Engineer: The site on tubulin-specific chaperone A from Cannabis sativa mixes aromatic and aliphatic side chains with charged ones along its helices. How does a minibinder cover the greasy parts while accommodating the charges?

The target is: MEALTSLKIKTSTWKRLVKEFHSYEKEVESEAAKTALMKENGANTYDLKQHVSMILIKTYLYDFFYKKYEKVILV

The starting binder is: MSEEESSPSISIKILLIALYAIIAVFMSLLMALINELKEGGGEDSEEAKKLLKELKKIYKQLKEIKDRVAKRIKR

In silico complex, binder last:
């Protein structure tokens, strides 16, 4: 009984995790499309550097994902 | 590496590589859970068998996301 309940919780957590990875994938694709449009429209170096900074901020989500689910995963 | 390191296309690839690595880590954690359940008798009930099947489906979904990300890195 207790083991089955734990498995249900873990399964629900993994379902949520895959949804979050889908959402993050879409966000990355959106940023890539915005960057490509800026380049085609002749954005200067300053504007491109600001966009790069926003992209690099999103790479810190690696720590966010790991820390957010650390408790469940390590159990 | 050239002074073009701030190039948007390089930053997008770095972000995609980070996402790929994060998904790979979580896929490894999920596979360990799946293997533990298969060896530990986690198939004792029909409900447990159903949950194991759902976890395997989630693994496949993560692999699909990872494969799409890998294709984008190659571009």
């Amino acid at each position: 009984m207790e083991a089955l309940t734990s498995l249900k919780i873990k399964t629900s957590t993994w379902k949520r995790l895959v949804k979050e990875f889908h959402s993050y994938e879409k966000e990355v694709e959106s940023e890539a499309a915005k960057t490509a449009l800026m380049k085609e429209n002749g954005a200067n170096t300053y504007d491109l550097k600001q966009h790069v900074s926003m992209i690099l901020i999103k790479t810190y989500l690696y720590d966010f994902f790991y820390k957010k689910y650390e408790k469940v995963i390590l159990v | 590496m050239s002074e073009e390191e701030s190039s948007p296309s390089i930053s997008i690839k770095i972000l995609l590589i980070a996402l790929y690595a994060i998904i790979a880590v979580f896929m490894s954690l999920l596979m360990a859970l799946i293997n533990e359940l298969k060896e530990g008798g986690g198939e004792d009930s029909e409900e447990a068998k159903k949950l194991l099947k759902e976890l395997k489906k989630i693994y496949k979904q993560l692999k699909e996301i990872k494969d799409r990300v890998a294709k984008r890195i190659k571009r």

Analyst: Every structure and binding effect we discuss is predicted by computation, not measured. Each mutant alters the running best binder and is compared with it.

Engineer: What happens with asparagine in place of Leu15 and glutamate in place of Leu55?

Analyst: The modelled interface deteriorates. Both gain hydrogen bonds, but position 15 loses target Val28 and Thr59, and position 55 loses target Trp14. The polar bonds apparently cannot repay the lost packing.

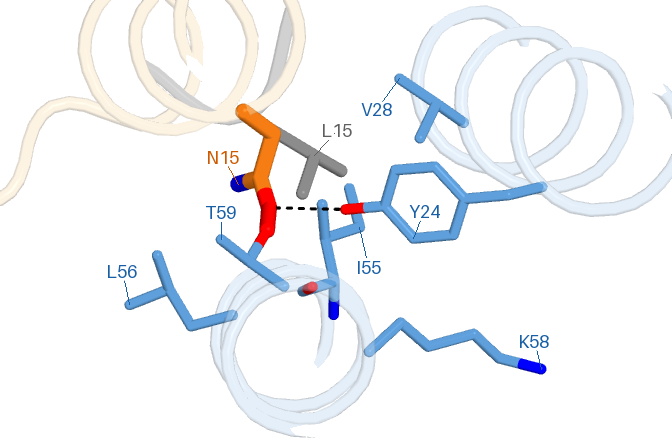
Asparagine (orange) in place of Leu15 (gray), with target residues including Tyr24, Val28 and Ile55 in blue. These views use one predicted model apiece and draw its polar contacts as dashes; a bond that most other predictions lack is treated as absent in the text.

Engineer: And serine in place of Pro8, with leucine in place of Arg68?

Analyst: Computed binding falls sharply. Pro8 rested against target Thr35 and Leu48, and Arg68 paired with target Glu25. The mutant has no reliable placement, so its contacts are unknown.

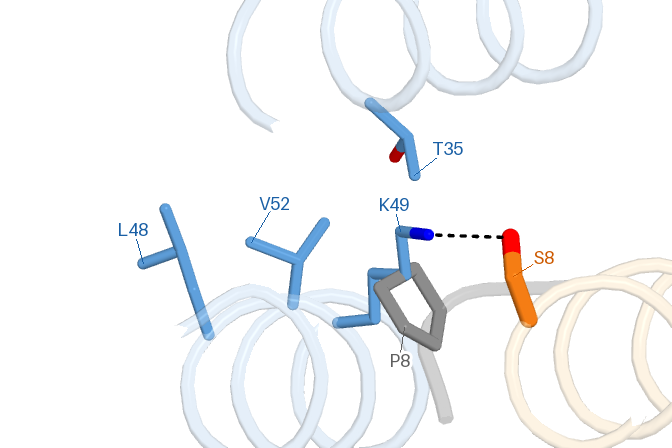
Serine in place of Pro8, near target Thr35 and Leu48.

Engineer: Glycine in place of Ser6 and tyrosine in place of Ile22?

Analyst: The pair is predicted to be tolerated, without gain, so the starting design stays. Loop position 6 makes no lasting contact either way. Tyr22 keeps target Phe21 and Tyr62 and adds a hydrogen bond to target Asp63.

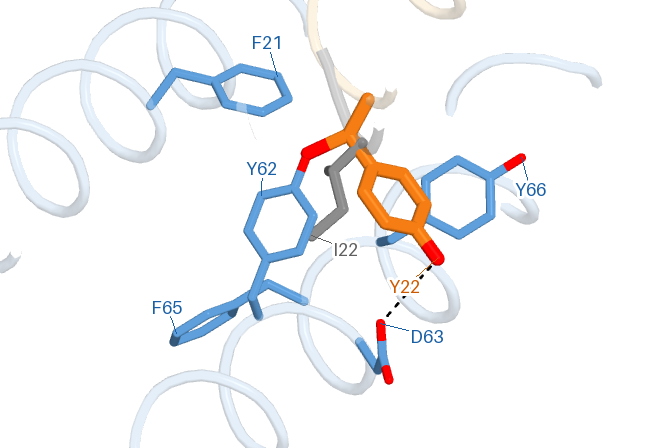
Tyrosine in place of Ile22, with target Phe21, Tyr62 and Asp63.

Engineer: What about threonine in place of Ala18 and tyrosine in place of Ile58?

Analyst: This ranks better and becomes the running best. Thr18 grazes target Thr59 and Tyr62, where alanine had no steady partner. Tyr58 covers target Trp14, Lys15 and Val18 as isoleucine did, while binder Glu54 loses its salt bridge to that lysine. Neither mutation can take sole credit.

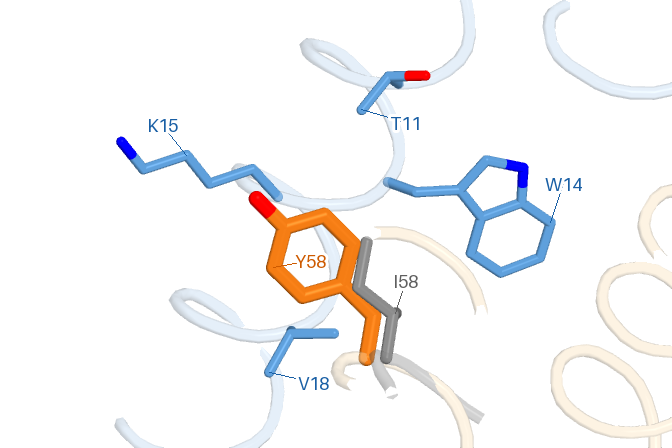
Tyrosine in place of Ile58, beside target Trp14, Lys15 and Val18.

Engineer: Leucine in place of Ile14 and alanine in place of Phe26?

Analyst: The modelled interface improves, and both carry forward. Leu14 only brushes target Leu56, which isoleucine lay against. Ala26 retains target Trp14, Phe21 and Tyr66 but sheds the ring's other contacts. A small residue may let the helix settle among these aromatics, though the pairing leaves that uncertain.

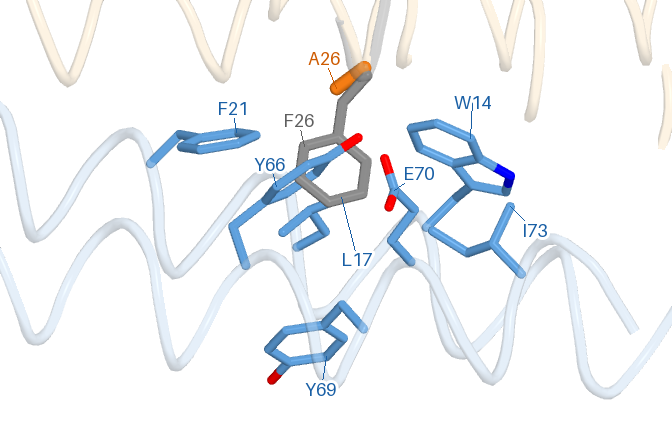
Alanine in place of Phe26, among target Trp14, Phe21 and Tyr66.

Engineer: Lysine in place of Ser6, with valine in place of Tyr58?

Analyst: Computed binding holds about level, and neither is kept. Position 6 loses a faint touch on target Val52. Val58 meets the same residues as tyrosine, and binder Glu54 regains its salt bridge, so the ring seems dispensable.

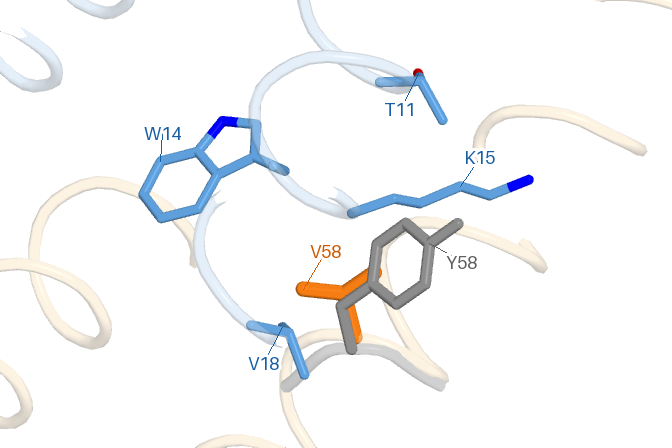
Valine in place of Tyr58, beside target Trp14, Lys15 and Val18.

Engineer: How does alanine in place of Val25 fare?

Analyst: It is predicted to be advantageous and joins the running best. Either side chain contacts target Tyr66, but binder Ile22 now also reaches target Tyr24. Less bulk here may allow a closer fit.

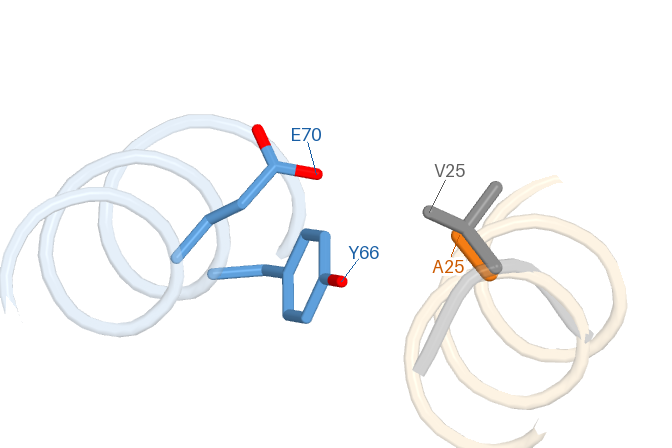
Alanine in place of Val25, near target Tyr66 and Glu70.

Engineer: Glycine in place of Leu15 and valine in place of Ile23?

Analyst: That ranks far worse. Leu15 spanned target Val28, Ile55, Lys58, Thr59 and Tyr62, whereas glycine merely skims target Tyr24. Val23 keeps target Phe21, so the missing leucine is the likelier cause.

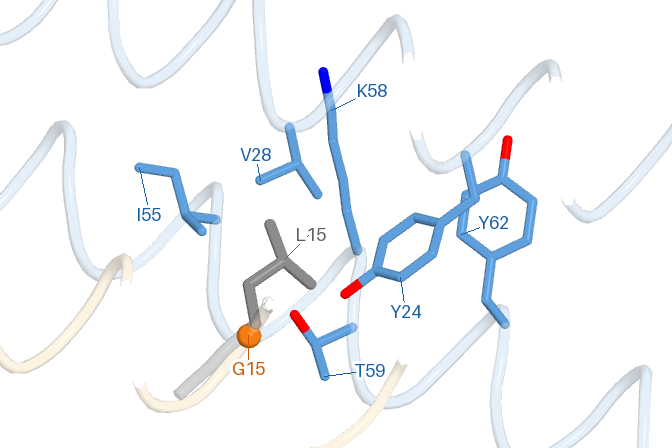
Glycine in place of Leu15, with target Val28, Ile55 and Tyr62.

Engineer: And methionine in place of Ile22?

Analyst: It is predicted to be harmful. Methionine keeps target Phe21, Tyr62 and Tyr66 but loses target Tyr24. Since tyrosine was tolerated in an earlier background, flexibility may be more of a problem than length.

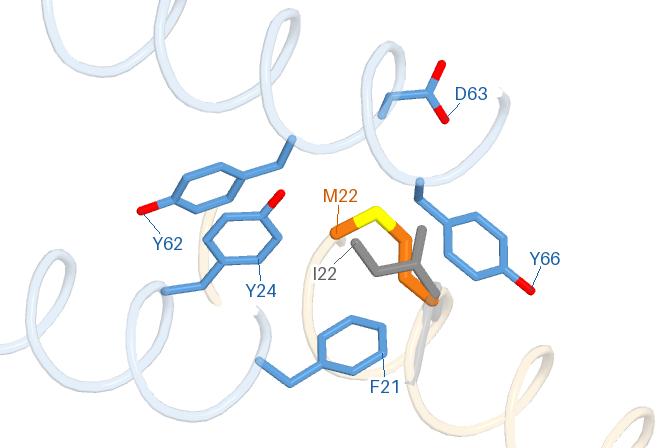
Methionine in place of Ile22, among target Phe21, Tyr24, Tyr62 and Tyr66.

Engineer: Glycine in place of Leu15, with arginine in place of Leu29?

Analyst: The modelled interface deteriorates greatly. Arg29 preserves leucine's contacts, adding a salt bridge to target Glu70 and a hydrogen bond to target Tyr66. Gly15 again gives up broad packing, which probably outweighs those additions.

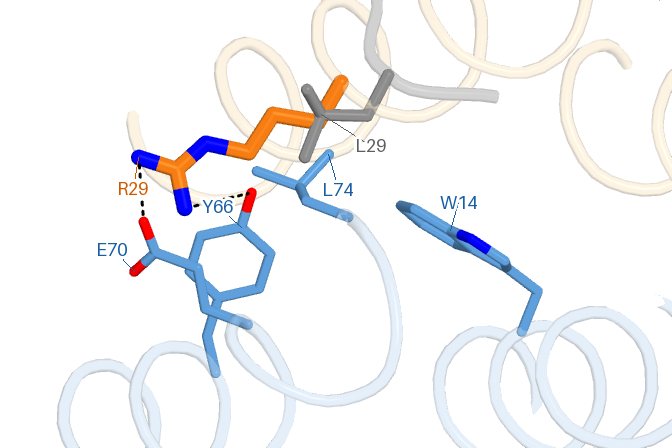
Arginine in place of Leu29, with target Trp14, Tyr66 and Glu70.

Engineer: Methionine in place of Ile22, plus glycine in place of Ala48?

Analyst: Computed binding goes down. Met22 again misses target Tyr24, and position 48 loses a light touch on target Leu7. Methionine alone already ranks worse, so glycine's share is unclear.

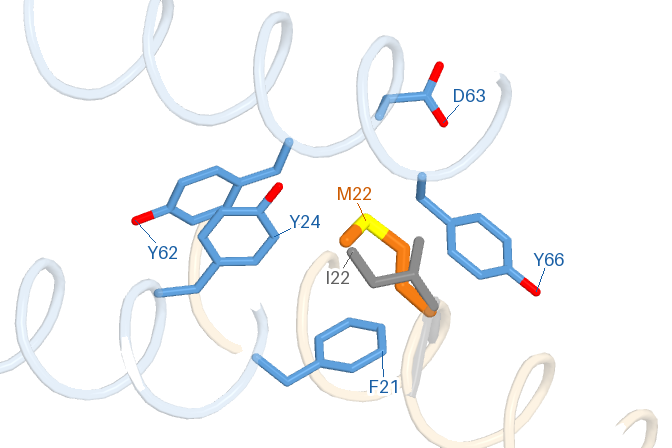
Methionine in place of Ile22, near target Phe21, Tyr24 and Tyr66.

Engineer: What of phenylalanine in place of Ser7 and glutamate in place of Ala26?

Analyst: They are predicted to be severely damaging, and no dependable arrangement emerges. Ser7 hardly reached target Val52, while Ala26 sat among target Trp14, Phe21 and Tyr66. Burying a carboxylate between those rings is a plausible cause.

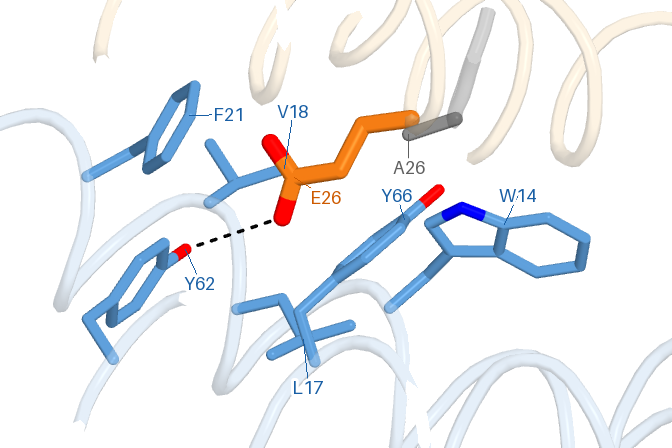
Glutamate in place of Ala26, among target Trp14, Phe21 and Tyr66.

Engineer: Serine in place of Leu14 and isoleucine in place of Leu29?

Analyst: This mutant ranks much worse, and the binder shifts. Position 14 remains marginal, while position 29 keeps target Trp14 but trades target Glu70 and Leu74 for Tyr69 and Ile73. The contacts don't reveal which mutation drives the shift.

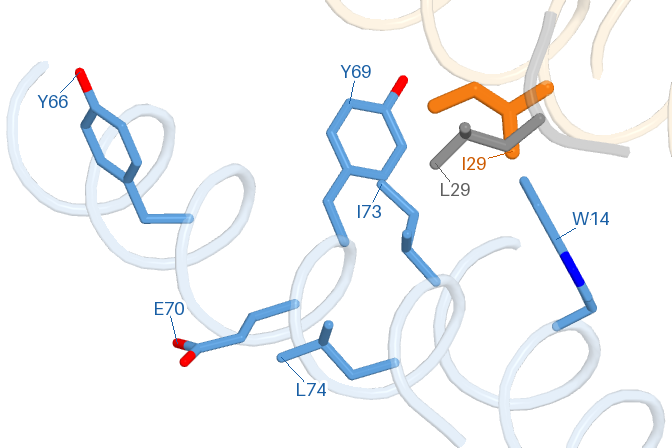
Isoleucine in place of Leu29, with target Trp14, Tyr69, Ile73 and Leu74.

Engineer: Alanine in place of Ile22 and valine in place of Ile23?

Analyst: Computed binding drops steeply. Ala22 loses target Tyr24 and Tyr62, while Val23 still meets target Phe21. A methyl group is probably too small to fill the aromatic hollow around position 22.

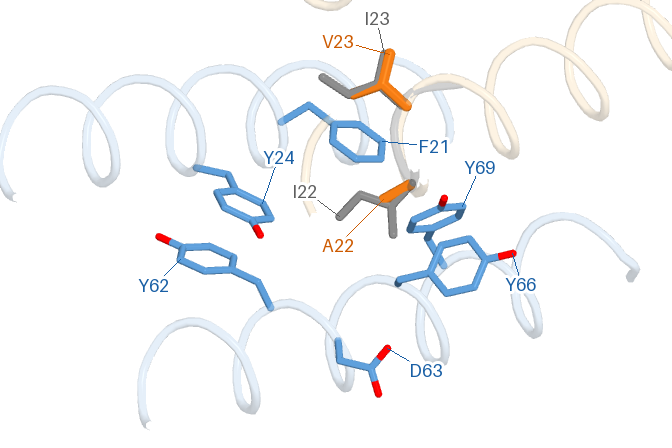
Alanine in place of Ile22 and valine in place of Ile23, with target Phe21, Tyr24 and Tyr62.

Engineer: Lysine in place of Leu19, with glutamate in place of Leu55?

Analyst: The pair is predicted to be very harmful, leaving the binder without a trustworthy position. Leu19 lay against target Phe21 and Tyr24, and Leu55 against target Thr11 and Trp14. Charges there would presumably pay heavily for shedding water.

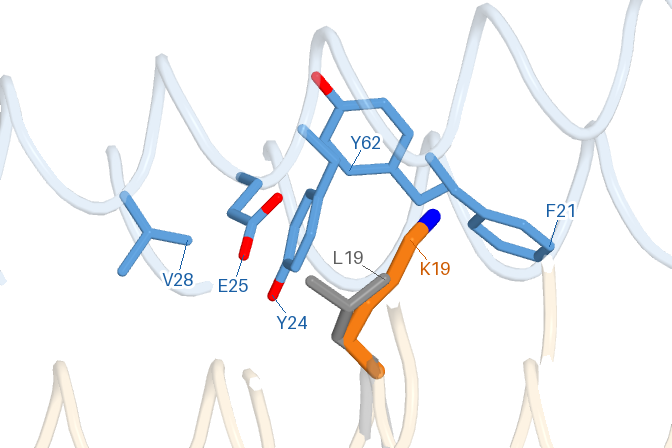
Lysine in place of Leu19, near target Phe21, Tyr24 and Glu25.

Engineer: Arginine in place of both Gly42 and Glu47?

Analyst: That is predicted to be harmless but no help, so neither is kept. Loop position 42 still has no steady partner. Arg47 keeps target Leu4 but loses the salt bridge to target Lys8, suggesting that this pairing matters little.

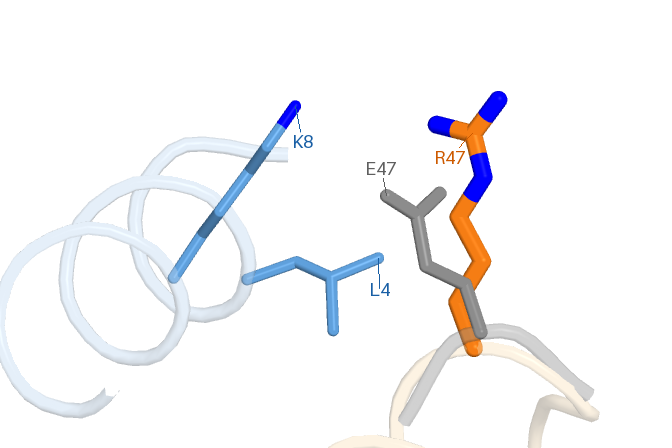
Arginine in place of Glu47, beside target Leu4 and Lys8.

Engineer: Which design is best overall?

Analyst: The one carrying Leu14, Thr18, Ala25, Ala26 and Tyr58, which ranks far better than the start and has a confidently modelled interface.

Its sequence is: MSEEESSPSISIKLLLITLYAIIAAAMSLLMALINELKEGGGEDSEEAKKLLKELKKYYKQLKEIKDRVAKRIKR

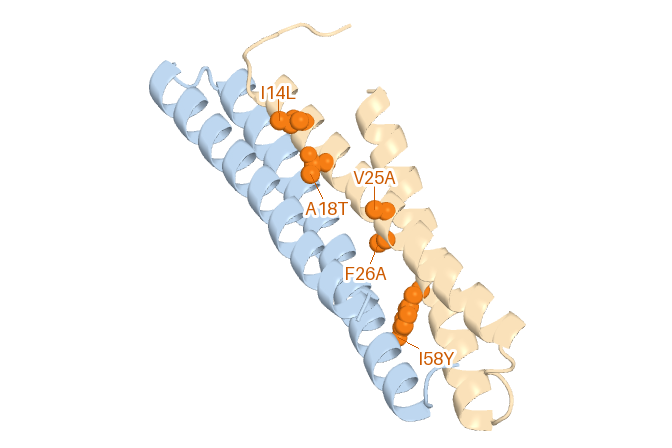
The final complex, with the target pale blue, the binder pale orange and side chains that differ from the start as orange spheres.

Engineer: So what does this target want from a binder?

Analyst: The predictions favor a hydrophobic face across two helices. On the binder's first helix, Leu15, Leu19 and Ile22 supply bulk against target Phe21, Tyr24, Val28 and Tyr62. Small residues suit binder positions 25 and 26, beside target Tyr66, and binder Leu29 covers target Trp14. On the second helix, Leu55 meets the same tryptophan, as does position 58, where tyrosine or valine serves.

They disfavor stripping the side chain at 15 or 22, methionine at 22, and charges at 19, 26 or 55, though most of that evidence comes from paired mutations. Binder Pro8 and Arg68 are worth retaining, since replacing both is predicted to be very costly. Above all, the predictions favor keeping well-fitted nonpolar packing over trading it for extra polar bonds.